Side-chain changes in a nanobody modelled against a bacterial DUF2383 protein

The target was a bacterial protein containing a DUF2383 domain, and the sequence used may represent only one domain of it.

Target sequence: MNKNHDASDGIDDALIAEATAQLNQEIKVLDTWLAELAHAATSDEESMAAYQSYTDMRASRCEMLSSLANQIKGDGQSA

The binder was a nanobody (VHH) of 125 residues.

Starting sequence: QVQLVESGGGLVQAGGSLRLACIASGRTVSRYAMAWFRQAPGKEREFVAAISSKGDITYYGESVKGRFTISRDNAKNTVYLQMNRLKPEDTAVYFCAAVYGAFSLSPLPSLYNFWGQGTQVTVSS

The site was mostly helical. It took in target residues Q25, E26, V29, L30, T32, W33, E36 and L37, then T42 and D44 in a loop, and then E46, S47, A50, Y54, M57 and R61, again in helix. Both chains are numbered sequentially, with no antibody numbering scheme. Every structure and outcome here came from computation, and none from an assay. Each mutant was built on the running best and compared with it, beginning with the starting design, which could not be placed on the target with confidence.

1. S106I replaced a small polar residue in the binder's CDR3 with a branched hydrophobic one. The serine had no reliable contacts, since the starting pose was uncertain. The change was computed to be unfavorable. The pose remained uncertain with isoleucine, so no contact could explain the loss.

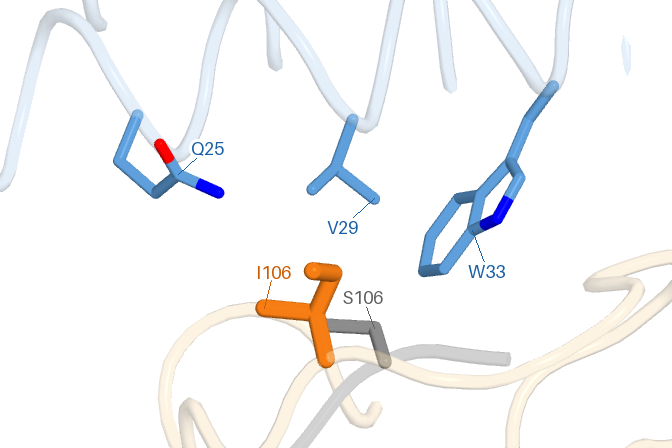
S106I near target Q25, V29 and W33, with the old side chain in gray, the new one in orange and target residues in blue. These views use one predicted model apiece and draw its polar contacts as dashes; the text follows the consensus of the predictions, so the two can differ.

2. Y100S+N113D removed an aromatic ring from CDR3 and added a negative charge, at two positions with no established partners. Predicted affinity decreased. The mutant found no dependable pose either. An extra carboxylate may be a poor match for this acidic target, but its effect could not be separated from the loss of the ring.

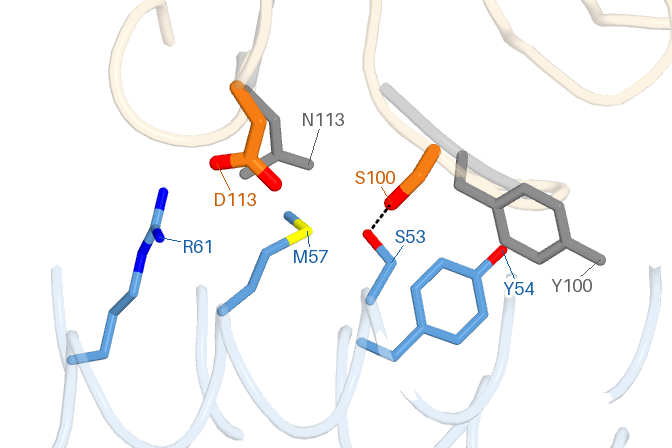
Y100S+N113D with target S53, Y54, M57 and R61, the old binder laid onto the new pose.

3. Y100K+L108R put two positive charges into CDR3, in place of a tyrosine and a leucine whose contacts were undefined. The pair was computed to be unfavorable, and the placement stayed unresolved. Charge opposite to the target's was evidently not enough, at least when it came at the cost of two large, mostly nonpolar side chains.

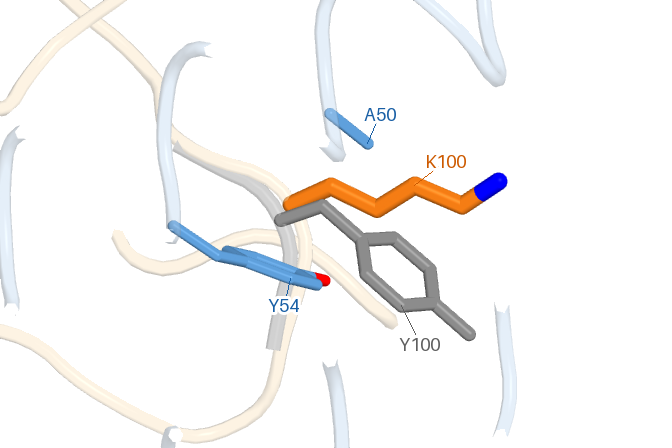
Y100K with target A50 and Y54, the old binder laid onto the new pose.

4. G101N gave a side chain to a CDR3 glycine that had no known partner. Predicted affinity was essentially unchanged, and the starting design remained the running best. Replacing glycine usually restricts a loop, but without a trustworthy pose no structural effect could be identified.

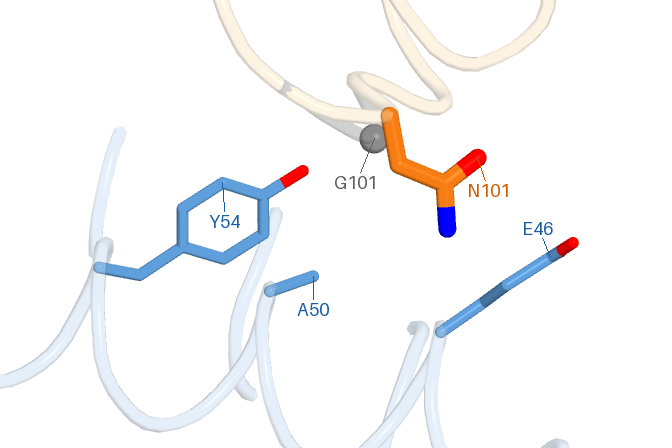
G101N with target E46, A50 and Y54, the old binder laid onto the new pose.

5. Y100H+S106L combined a smaller, more polar ring with a larger aliphatic side chain, again at CDR3 positions without assigned contacts. The result was a decrease in predicted affinity. The binder still had no settled position, and neither change could be blamed individually.

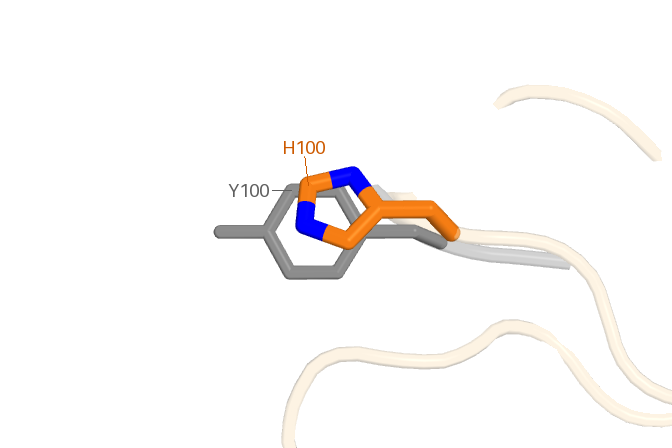
Y100H with the old binder laid onto the new pose and no target residue close enough to be drawn.

6. V99M+L111W enlarged two hydrophobic CDR3 residues, neither of which could yet be paired with the target. This mutant was computed to be unfavorable and was set aside. Greater nonpolar bulk at these positions left the pose in doubt, so the cause remained unknown.

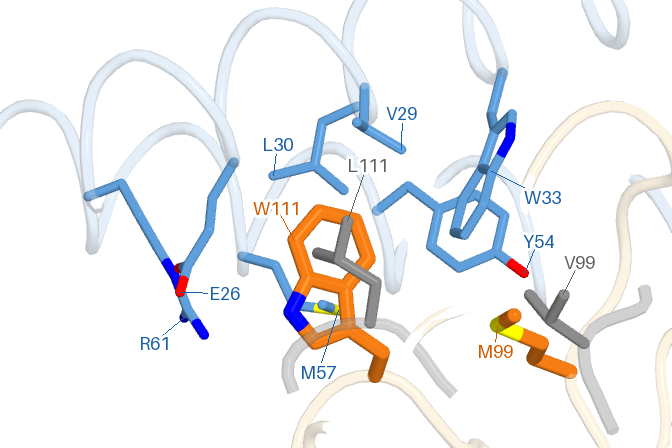
V99M+L111W with target E26, V29, L30, W33, Y54, M57 and R61.

7. Y100F+S104Y removed the hydroxyl from one CDR3 ring and introduced another ring four residues along. Neither original residue had defined contacts. Predicted affinity increased, and the mutant became the running best. A credible pose now emerged, in which binder F100 lay against target L37, E46, S47 and A50 and made a backbone hydrogen bond to Y54. Binder Y104 rested on target V29 and T32, with backbone hydrogen bonds to W33 and E36. The two rings plausibly anchored the loop at separate patches, although this mutant could not apportion the credit.

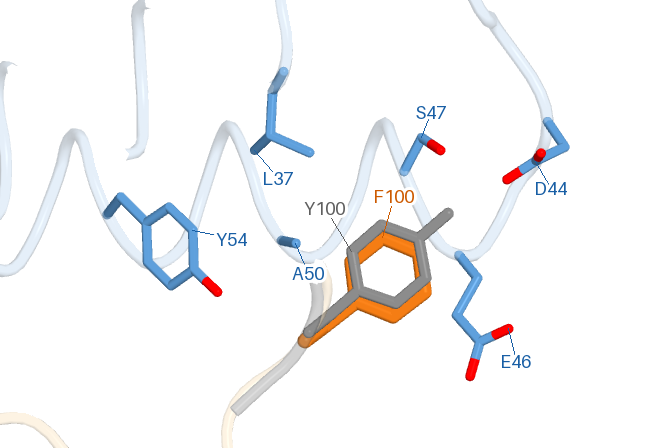
Y100F with target L37, D44, E46, S47, A50 and Y54.

8. Y104L exchanged the binder's new tyrosine, which covered target V29 and T32 and had backbone bonds to W33 and E36, for an aliphatic residue. The change was computed to be unfavorable. The pose became uncertain again even though F100 was still present. Hydrophobic character alone seemed insufficient at position 104, perhaps because leucine lacks the broad face and reach of tyrosine.

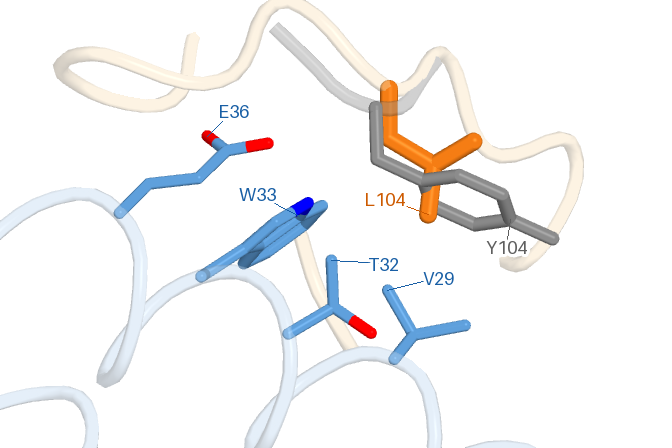
Y104L with target V29, T32, W33 and E36.

9. F103N placed a small amide where a CDR3 phenylalanine had leaned against target E36 and made a backbone hydrogen bond to it. Predicted affinity increased, and the change was carried forward. N103 kept the backbone bond and gave up the packing. A polar side chain may be a better neighbor for a carboxylate than a nonpolar ring, which can hinder its hydration.

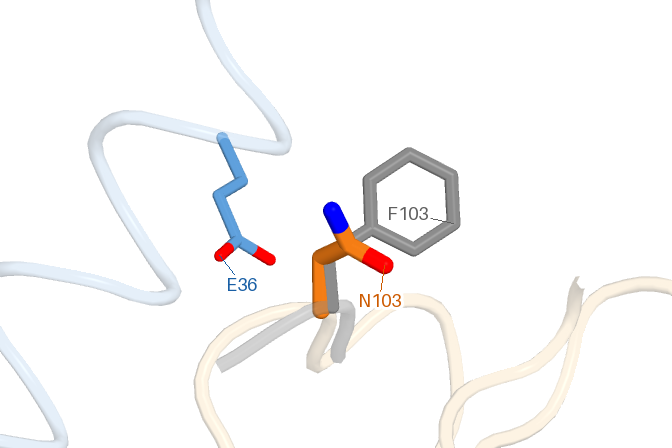
F103N with target E36.

10. Y32Q altered a tyrosine in the binder's CDR1 that both packed against target E46 and hydrogen-bonded to it. A large decrease in predicted affinity followed. Glutamine made no lasting contact with the target. The salt bridge from binder R27 to E46 and the backbone bond from binder Y104 to E36 were also lost, while binder N113 gained a hydrogen bond to target S53. These scattered effects suggested that the tyrosine helped to position the binder as a whole.

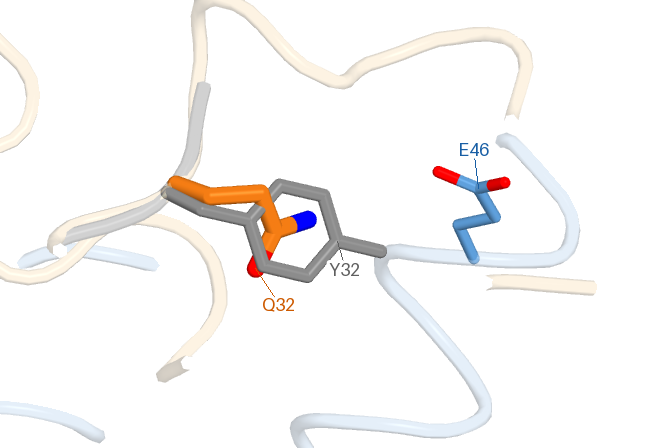
Y32Q with target E46.

11. Y32I put a purely hydrophobic side chain in place of the same tyrosine, the packing and hydrogen-bonding partner of target E46. It was computed to be strongly unfavorable. Isoleucine did not engage the target consistently, and binder S106 lost its contact with target W33. Since neither a polar nor a nonpolar substitute served, the position probably needed the combination of ring and hydroxyl.

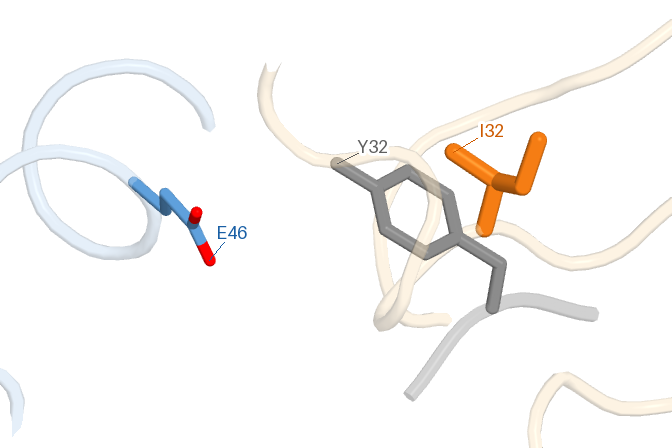
Y32I with target E46.

12. A102G+Y104L trimmed two CDR3 residues. Binder A102 had sat against target W33 with a backbone bond to E36, and Y104 had contacted V29, T32, W33 and E36. Predicted affinity decreased sharply. G102 only grazed W33 and E36, while L104 kept the packing and the bond to W33 but lost the bond to E36. Binder N103 came to rest against E36, and S106 left W33. Losing the alanine methyl may have loosened the loop, but Y104L had already been costly alone, so the glycine's share was unclear.

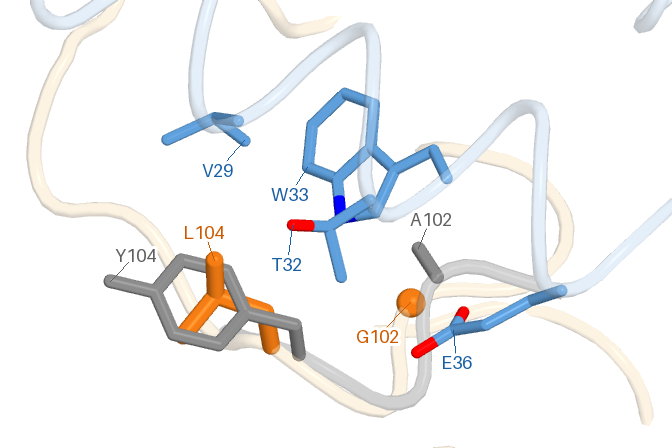
A102G+Y104L with target V29, T32, W33 and E36.

13. N113T changed a CDR3 asparagine that only brushed target S53, Y54 and M57. The change was computed to be favorable, and this mutant took over as the running best. Threonine had no persistent contact with the target, so the contacts did not explain the gain. Its branched side chain may have influenced the shape of the loop.

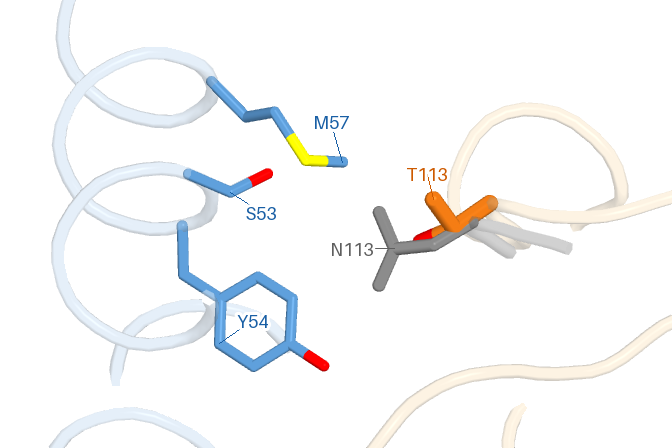
N113T with target S53, Y54 and M57.

14. Y104S restored the binder's original serine, removing the ring that lay over target V29 and T32 beside the backbone bonds to W33 and E36. Predicted affinity decreased by a wide margin. S104 preserved both backbone bonds and added another hydrogen bond to E36, but the packing was gone. This single change isolated the value of the tyrosine and implied that an extra polar bond could not replace the surface it buried.

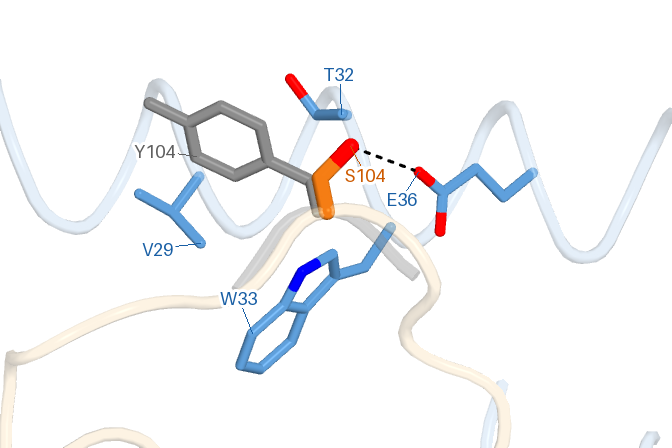
Y104S with target V29, T32, W33 and E36.

15. F100N substituted an amide for the binder ring that nestled among target L37, E46, S47 and A50, at a residue with a backbone bond to Y54. The computed effect was strongly unfavorable, and the binder could no longer be placed reliably. Asparagine was probably too small and polar for the patch around L37 and A50. Position 100 thus appeared to be a second anchor.

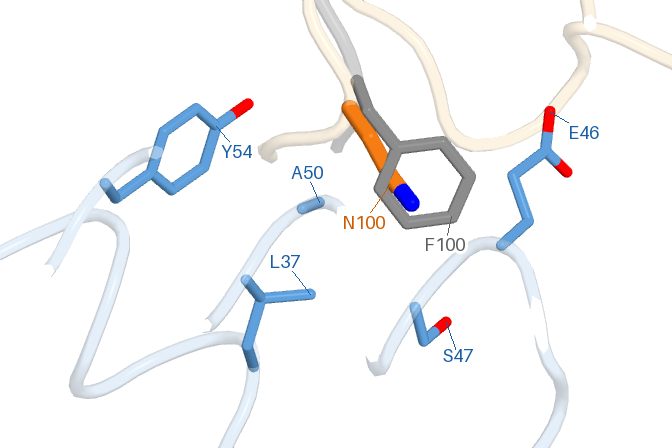
F100N with target L37, E46, S47, A50 and Y54.

16. A102K+Y104S introduced a long cationic side chain at the binder alanine that contacted target W33 and E36, and removed the tyrosine over V29 and T32. There was a steep decrease in predicted affinity. K102 made only glancing contact with E36 and formed no salt bridge. S104 merely touched W33, and binder N103 lost its backbone bond to E36. Lysine may have crowded the loop, but Y104S alone had caused a large loss and could account for this one.

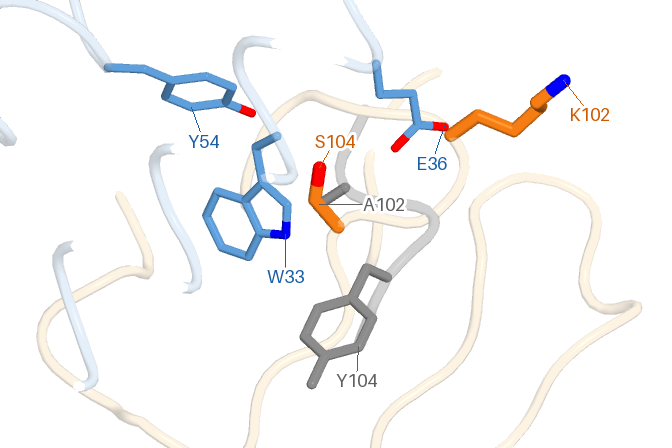
A102K+Y104S with target W33, E36 and Y54, the old binder laid onto the new pose.

17. R27H replaced a CDR1 arginine that lay against target E46 and formed a salt bridge with it. The change was computed to be about neutral, and the running best kept its arginine. Histidine retained the packing and made a hydrogen bond to E46, which suggested that a polar partner sufficed here without a full positive charge.

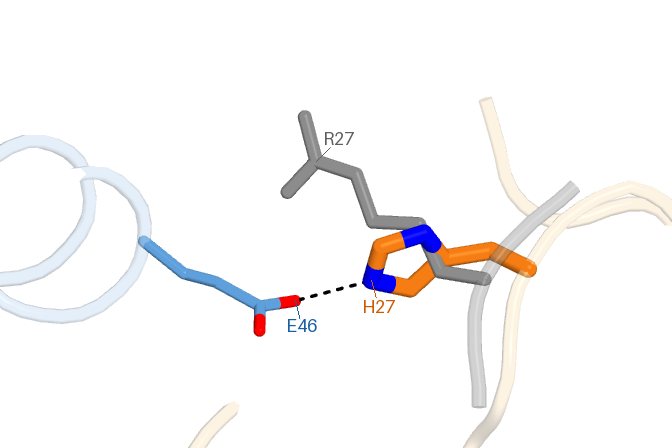
R27H with target E46.

18. F100S+N103D removed the binder ring among target L37, E46, S47 and A50 and made an acid of the asparagine whose backbone bonded to E36. Predicted affinity decreased greatly. No reliable pose survived. Aspartate might have been repelled by E36, but losing F100 had been enough to unsettle the pose in mutant 15, so the charge could not be judged separately.

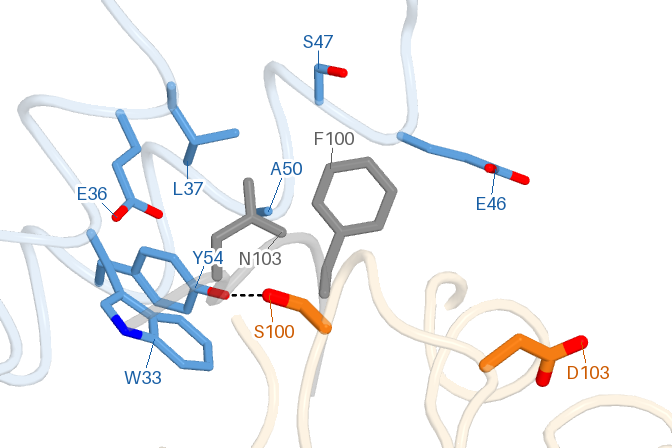
F100S+N103D with target W33, E36, L37, E46, S47, A50 and Y54.

The best design overall was mutant 13, which carried Y100F+F103N+S104Y+N113T. Its predicted affinity was far higher than that of the starting design, and its modelled interface was moderately confident.

Final sequence: QVQLVESGGGLVQAGGSLRLACIASGRTVSRYAMAWFRQAPGKEREFVAAISSKGDITYYGESVKGRFTISRDNAKNTVYLQMNRLKPEDTAVYFCAAVFGANYLSPLPSLYTFWGQGTQVTVSS

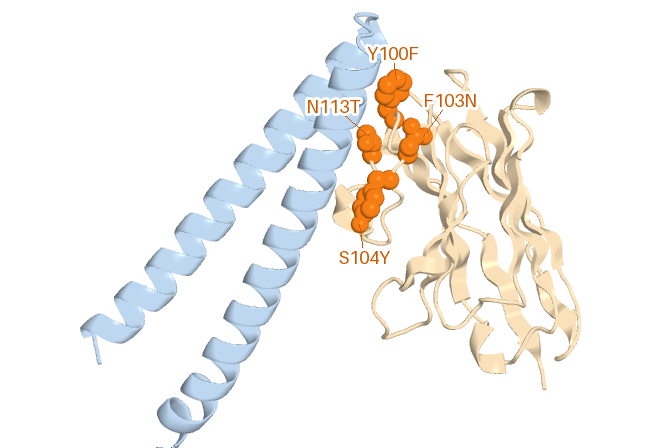
The whole final complex, with the target in pale blue, the binder in pale orange and the side chains that differ from the start as orange spheres.

Against this target, the predictions favored three aromatic residues in the binder: phenylalanine at 100 against target L37 and A50, tyrosine at 104 over V29 and T32, and tyrosine at 32 to pack against E46 and hydrogen-bond to it. Binder positions 102 to 104 supplied backbone bonds to target E36, with alanine retained at 102 and asparagine preferred to phenylalanine at 103. Threonine was favored at 113 despite making no lasting contact, and either arginine or histidine served at 27.

Other contacts in the model were never varied singly once a pose had emerged. Binder R31 formed salt bridges with target D44 and E46 and a hydrogen bond to S47. Binder V99, S106 and L111 gathered around target W33, while L108 and S110 met E26. The predictions argued most clearly against replacing the three aromatic residues with smaller polar or aliphatic ones, and they gave no support to adding charge to CDR3 at the expense of a ring.